Changing a minibinder against an NTF2 family protein

The target is a nuclear transport factor 2 family protein from a Rhodospirillales bacterium.

Target sequence: MQPNSSESAGDRYLAVLENLTANTLDRLDLVTASDVHFRDPFNDVRGRAAVRRVFERMFDDVADLRFRVVHAACSSDQGLALWHFSGRLRHVRNAPIEIDGVAHLCFNSDGAVTSHTDYWDPSGPVYAKVPILGSLVRLAKRRLAVTAER

Starting binder sequence: MSLEEKLKKVAREFSKRDLKNEYDPEKAAKIFIEVLREHFPEKFSEEEFKKMREFAKEKFEEYQSKLSPTFAKIMALIQLLEFFKEVEEEKN

The predicted pose of the binder on its target:
């Protein structure tokens, strides 16, 4: 049934992601396989509970979190989505963070996500103008300069 | 080549060495120094590298207390890139 695949499992999953809040993470269970595999530059976890914990920690750290799908192309068994993530790091003086990435999605025959791999450049947050608070450069220069003067 | 390309390479070097799913300030500080030593082998004495590792560990422990592993790693990486940038720009 290819003519209407645009209203596919991928569209449902991405809509769930765009509308997630810290209080609605259980909705991931509606669109993921029990053995779902989530990967990104810093995470490699399997299972709904582990995936939910990754997202839960994300909401704990990031205020005004916004995840937006910029463009997506999904078939019955796979999908690609260009996305934008933004927010502020609560415990680092609300430093802004922005990340652009691509999700590769795989679906089983029931339309549940079996694999979600996020590709994004780990250096991206530097270019998103995250303020450097308590810079190691200033601390190192002060301590090294005192040592050199001896 | 360009500063931007060097920073992207450094970020990948850090990410390849780091642990998935968890954050360890001691290991992050070790990686911080390993990457800096590889790019600036004669810029700092061994004693200076040791002090820099202690500085990094102290800050990275602060991140551990405030952030989940993913974002603690992002902050640690930002510190590496800013330090790298500062050292690289002092060469002119």
């Amino acid at each position: 049934m290819q003519p209407n695949s645009s209203e596919s499992a991928g569209d449902r999953y991405l809509a769930v992601l765009e509308n997630l809040t810290a209080n609605t993470l259980d909705r991931l269970d509606l669109v993921t396989a029990s053995d779902v595999h989530f990967r990104d530059p810093f995470n490699d976890v399997r299972g709904r509970a582990a995936v939910r914990r990754v997202f839960e920690r994300m909401f704990d750290d990031v205020a005004d979190l916004r995840f937006r799908v910029v463009h997506a192309a999904c078939s019955s068994d796979q999908g690609l989505a260009l996305w934008h993530f933004s927010g502020r790091l609560r415990h680092v003086r609300n430093a802004p963070i922005e990340i652009d990435g691509v999700a590769h999605l795989c679906f089983n025959s029931d339309g549940a996500v079996t694999s979600h791999t996020d590709y994004w450049d780990p250096s991206g947050p530097v270019y998103a103008k995250v303020p450097i608070l308590g810079s190691l450069v200033r601390l190192a220069k002060r301590r090294l300069a005192v040592t050199a003067e001896r | 080549m360009s500063l931007e390309e060097k920073l992207k390479k450094v970020a990948r070097e850090f990410s390849k060495r780091d642990l998935k799913n968890e954050y360890d300030p001691e290991k992050a500080a070790k990686i911080f120094i390993e990457v800096l030593r590889e790019h600036f082998p004669e810029k700092f004495s061994e004693e200076e590298f040791k002090k820099m590792r202690e500085f990094a560990k102290e800050k990275f422990e602060e991140y551990q207390s405030k952030l989940s592993p993913t974002f603690a790693k992002i902050m640690a990486l930002i510190q590496l890139l800013e330090f790298f940038k500062e050292v690289e720009e002092e060469k002119n």

No experiment stands behind what follows: the structures and the binding outcomes are all predictions.

With the starting binder as the reference, what happens with Asn21→Leu + Glu48→Trp + Lys66→Leu + Ser68→Tyr? Result: a large predicted loss, and the reference stays. In the binder's loops, Asn21 hydrogen-bonds to the backbone of the target's Phe42 and Asp44, while Ser68 hydrogen-bonds to the target's Asp61. Glu48 and Lys66, in the third helix, rest on the target's Leu144 and His91. The candidate cannot be placed reliably. Trading small polar loop residues for larger, greasier ones may disrupt the hydrogen bonding, but no single change can be blamed.

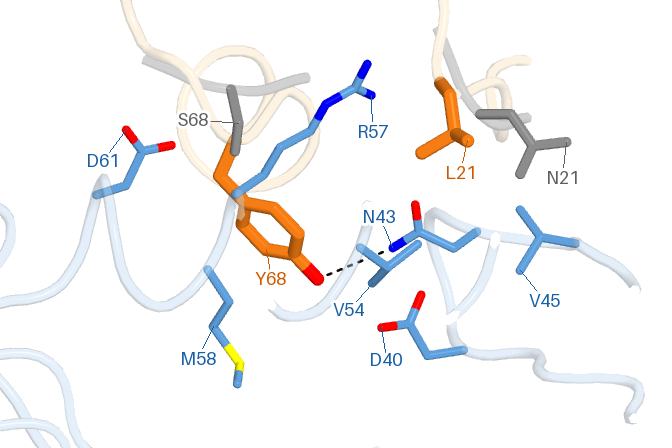
Ser68→Tyr and Asn21→Leu near the target's Asp40, Asn43, Arg57 and Asp61, with old side chains in gray, new ones in orange and target residues in blue. Only one of the repeated predictions is pictured each time, with dashes for its possible hydrogen bonds; the text counts only contacts that most of the models share.

How does Ala56→Trp, in the binder's third helix, fare? Result: computed binding goes down sharply, and the change is dropped. Alanine only grazes the target's Leu136, and tryptophan leaves no dependable model of the complex. A light contact need not mean spare room, and the large ring probably crowds either the target or the binder's own helices.

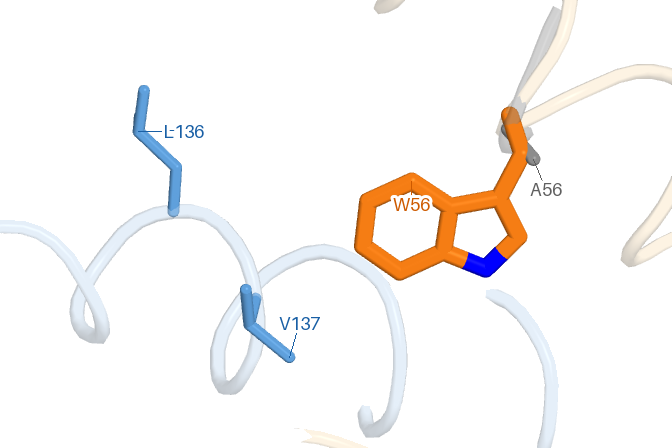
Ala56→Trp beside the target's Leu136 and Val137.

What about Phe55→Lys, one position earlier? Result: the candidate underperforms in silico and is set aside. The phenylalanine lies against the target's Leu139 and Arg143, whereas the lysine version has no well-defined binding position. Lysine presumably suits this spot poorly, since it removes a broad nonpolar face and brings a positive charge toward an arginine.

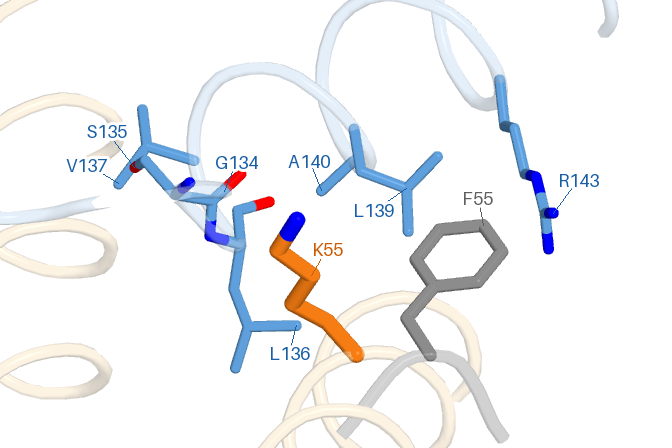
Phe55→Lys, laid onto the earlier design's pose, near the target's Leu136, Leu139, Ala140 and Arg143.

What does reversing a charge in the fourth helix, Glu82→Lys, do? Result: a predicted gain, and this candidate becomes the reference. Either side chain leans on the target's Ile132, so the local contact does not explain it. Farther off, the binder's Arg12 gains a salt bridge to the target's Asp121 and its Lys8 reaches the target's Ser123, while some packing by binder residues Lys20, Leu77 and Leu81 disappears. The benefit may come from how the whole binder settles.

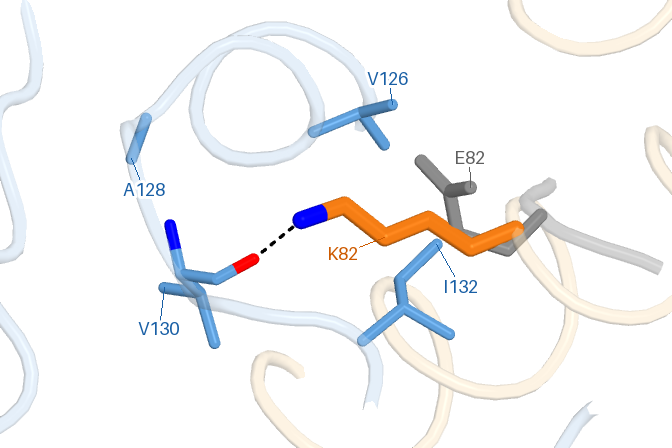
Glu82→Lys with the target's Val126, Val130 and Ile132.

How does Ser15→Ala + Ile78→Ser + Lys82→Glu + Asn92→Asp compare? Result: the combination is computed to be favorable and becomes the reference, so position 82 is glutamate again. In the binder's first helix, Ala15 sits against the target's Phe42 and Pro122 as serine did, and a methyl group plausibly suits those rings better. In the fourth helix, Ile78 lay on the target's Pro125 and Val126; serine keeps touching Val126 and adds a hydrogen bond to its backbone. The binder's Glu82 still meets the target's Ile132, and its last residue, 92, has no lasting contact in either form. This candidate alone cannot apportion the credit.

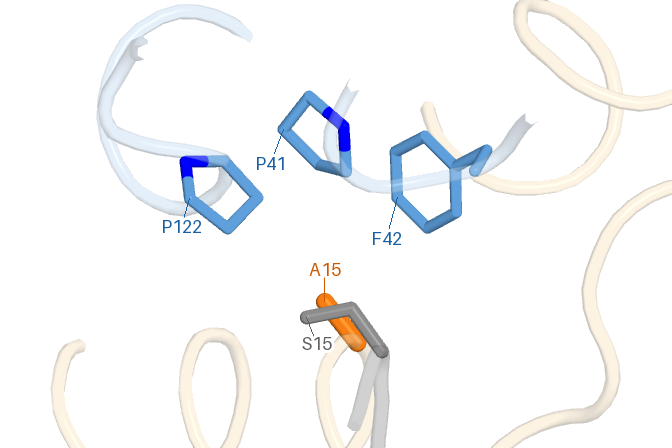
Ser15→Ala next to the target's Pro41, Phe42 and Pro122.

What comes of Arg12→Lys + Met75→Ala + Ser78→Gln + Phe83→Asn? Result: the set is expected to hurt and is not kept. Lys12 preserves the salt bridge to the target's Asp121, though not the hydrogen bond to Ser123, and Gln78 preserves the bond to the target's Val126 backbone. Ala75, however, gives up methionine's packing on the target's Leu89, Val92 and Val130. Asn83 swaps phenylalanine's contacts with the target's Ala140, Lys141 and Leu144 for a hydrogen bond to the Lys141 backbone. Lost nonpolar packing is a reasonable suspect, although these changes are not tested separately.

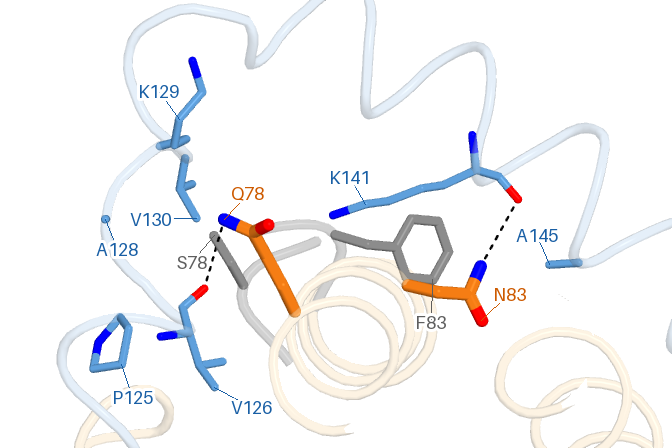
Ser78→Gln and Phe83→Asn with target residues including Val126, Val130 and Lys141.

And Ser78→Ile alone, restoring the starting residue? Result: computed binding goes down, so serine stays. Isoleucine spreads across the target's Val126, Tyr127, Val130 and Leu133, but its side chain cannot hydrogen-bond to the Val126 backbone. The binder's Lys20 also loses its bond to the target's Pro41 backbone. Serine's small size or its hydroxyl seems to matter more than the extra packing, which suggests it contributed to the earlier combined gain.

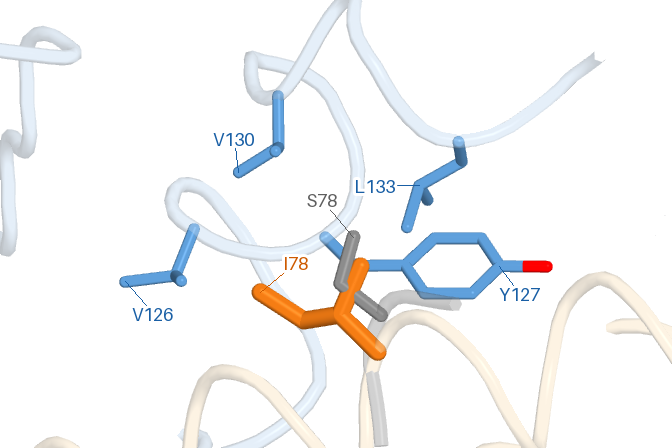
Ser78→Ile among the target's Val126, Tyr127, Val130 and Leu133.

Where does Ala15→Ile + Glu48→Ile + Lys51→Arg + Tyr63→Trp lead? Result: it is computed to be strongly unfavorable, and the reference stands. Beforehand, Ala15 nestles against the target's Phe42 and Pro122. Along the binder's third helix, Glu48 brushes the target's Glu149, Lys51 meets its Leu144 and Tyr63 its Val92. Afterwards no trustworthy arrangement emerges. These changes mostly add bulk, so crowding is possible, but its source cannot be identified here.

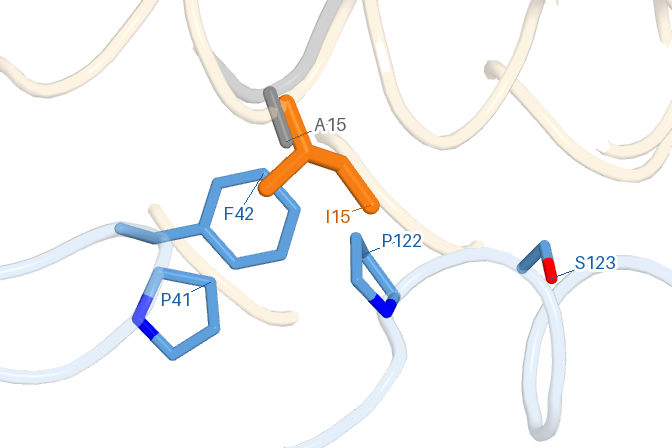
Ala15→Ile, laid onto the earlier design's pose, by the target's Pro41, Phe42, Pro122 and Ser123.

What is the effect of Arg12→Tyr + Phe71→Ala + Leu77→Val + Ser78→Ala? Result: the candidate underperforms badly in silico and is discarded. In the reference, Phe71 of the fourth helix fills a largely hydrophobic pocket formed by the target's Met58, Asp61, Val62, Phe85, Leu89 and Ile97. Alanine would leave it mostly empty. Tyr12 cannot form the salt bridge to the target's Asp121, Ala78 lacks the hydroxyl for bonding to its Val126, and Val77 shortens another contact with that valine. The candidate's placement is too uncertain to read, and any of these could contribute.

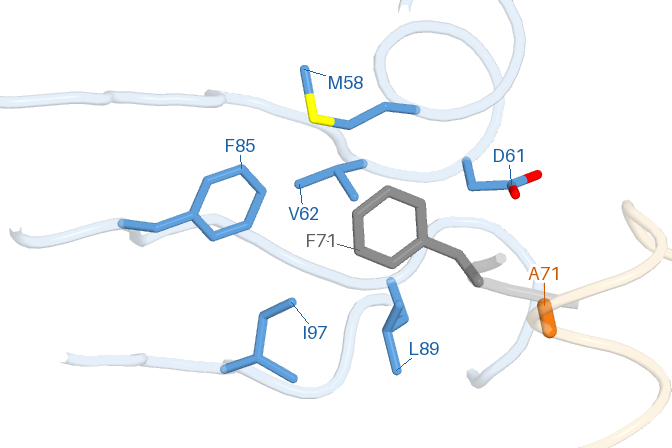
Phe71→Ala surrounded by the target's Met58, Asp61, Val62, Phe85, Leu89 and Ile97.

How does the binder respond to Leu77→Tyr, in the same helix? Result: a large predicted loss, so leucine remains. Leucine touches the target's Val126, while tyrosine lies against its Phe42 and Pro122, and the binder shifts. The binder's Phe32 and Phe55 pick up the target's Leu136, but its Lys8, Arg12 and Ala15 lose packing on the target's Ser123, Pro122 and Phe42, respectively. The ring appears to take space that the first helix was using.

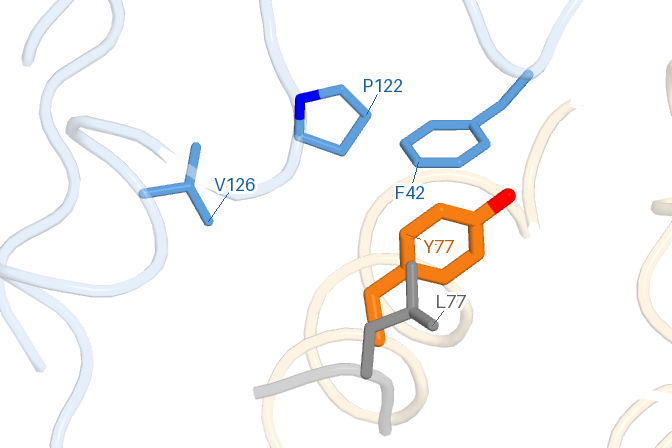
Leu77→Tyr with the target's Phe42, Pro122 and Val126.

What happens with Arg12→Gln, in the first helix? Result: computed binding is essentially unchanged, and arginine is retained. Glutamine still rests on the target's Pro122 but loses the Asp121 salt bridge and the Ser123 hydrogen bond. New packing elsewhere, such as the binder's Ile74 on the target's Phe42, may compensate, although the binder's Met75 and Ser78 lose some of theirs.

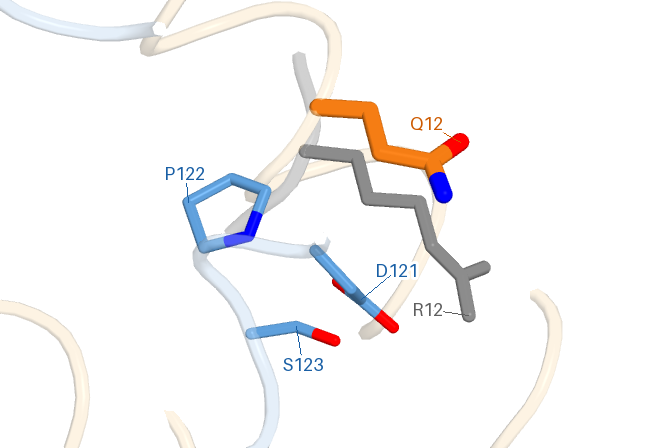
Arg12→Gln beside the target's Asp121, Pro122 and Ser123.

What about Leu7→Tyr, earlier in that helix? Result: the change is neutral in silico and is not adopted. Leucine only just reaches the target's Tyr127, and the new tyrosine makes no persistent contact. The position seems peripheral, so an aromatic ring has little to offer.

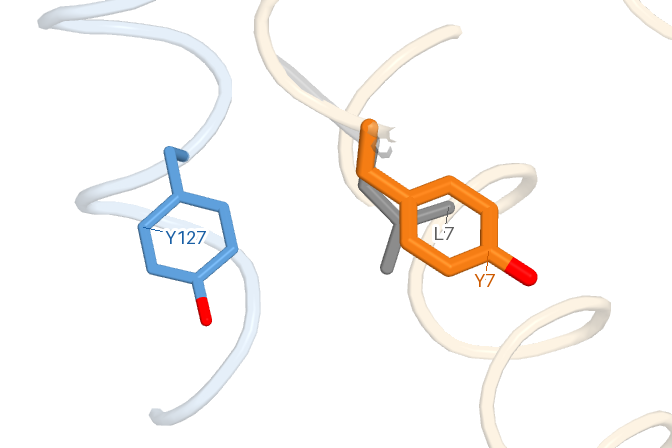
Leu7→Tyr near the target's Tyr127.

How does Leu19→Ile, in the loop after the first helix, fare? Result: it outperforms the reference in silico and replaces it. Neither residue touches the target consistently, so contacts offer no explanation. Isoleucine branches closer to the backbone and might steady the loop carrying the binder's Lys20 and Asn21, but that is conjecture.

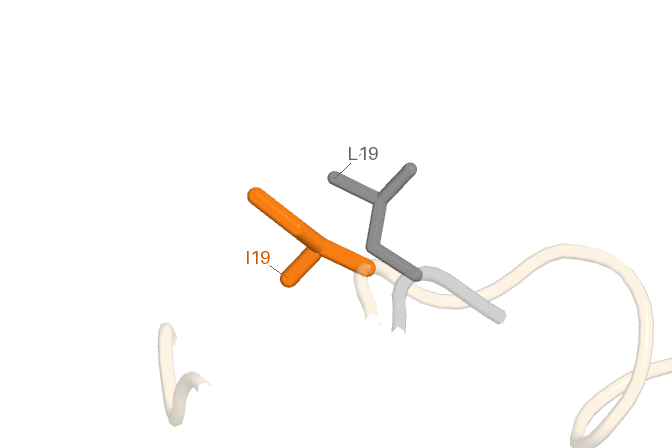
Leu19→Ile, with no target residue close enough to be drawn.

What does Arg12→Gln do now that Ile19 is present? Result: it is expected to hurt, and Arg12 stays. Again the contact with the target's Pro122 survives and the Asp121 salt bridge goes. This time the binder's Lys20 also loses its hydrogen bond to the target's Pro41 backbone and its packing on Phe42 and Asn43. Since the same change was neutral before, arginine's value seems to depend on how the rest of the interface adjusts.

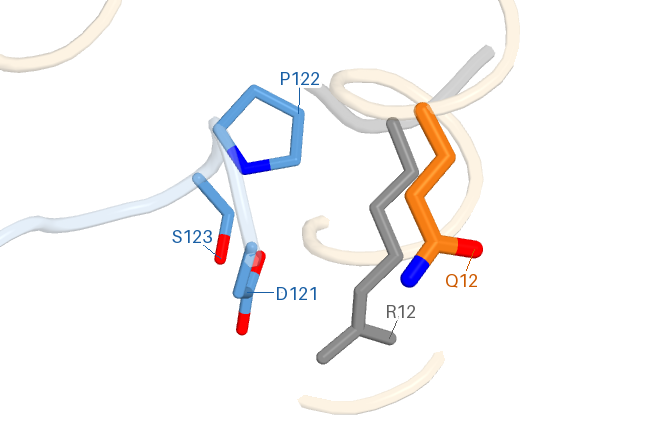
Arg12→Gln with the target's Asp121, Pro122 and Ser123.

And Ala15→Ile by itself? Result: computed binding goes down steeply, and alanine is kept. Isoleucine adds the target's Pro41 to the existing Phe42 and Pro122 contacts. Despite some gains along the first helix, the binder's Arg12 comes off the target's Pro122, its Lys20 loses the bond to Pro41, and its Ile74 leaves the target's Ile97. A site that accepts serine and alanine is probably too tight for a branched side chain, which could also account for the earlier loss involving Ile15.

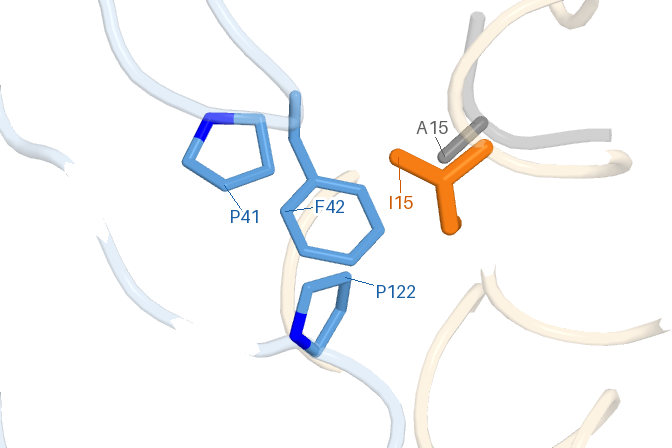
Ala15→Ile against the target's Pro41, Phe42 and Pro122.

The best design overall carries Ser15→Ala + Leu19→Ile + Ile78→Ser + Asn92→Asp. It has a confidently modelled interface and shows a large predicted gain over the start.

Final binder sequence: MSLEEKLKKVAREFAKRDIKNEYDPEKAAKIFIEVLREHFPEKFSEEEFKKMREFAKEKFEEYQSKLSPTFAKIMALSQLLEFFKEVEEEKD

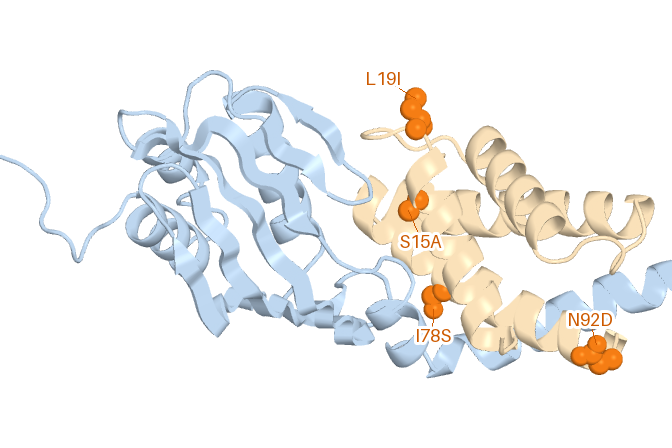
The final complex, with the target pale blue, the binder pale orange and side chains that differ from the start as orange spheres.

What, then, does this target want? The predictions favor a hydrophobic fourth helix: binder Phe71 in the pocket around the target's Met58, Phe85 and Ile97, Ile74 on its Trp120 and Val126, Met75 on its Leu89 and Val130, and Phe83 by its Ala140 and Leu144. The binder's Phe55 adds nonpolar packing nearby. Of these, only Phe55 is tested alone.

Around that core, the models favor polar partners. The binder's Lys20 and Asn21 bond to the target's backbone from Pro41 to Asp44, Ser68 to its Asp61, and Thr70 to its Asn43. Binder Arg12 pairs with the target's Asp121, usefully in the final context, while Glu58 pairs with the target's Arg143, and Glu86 and Glu90 with its Lys141.

The predictions also favor alanine at binder position 15, isoleucine at 19 and serine at 78, though in the final model that serine rests on the target's Tyr127 without its earlier hydrogen bond. They argue against lysine at 55 and against added bulk at 15, 56 and 77, or isoleucine at 78. On this surface, a side chain that touches more of the target can still lower predicted binding.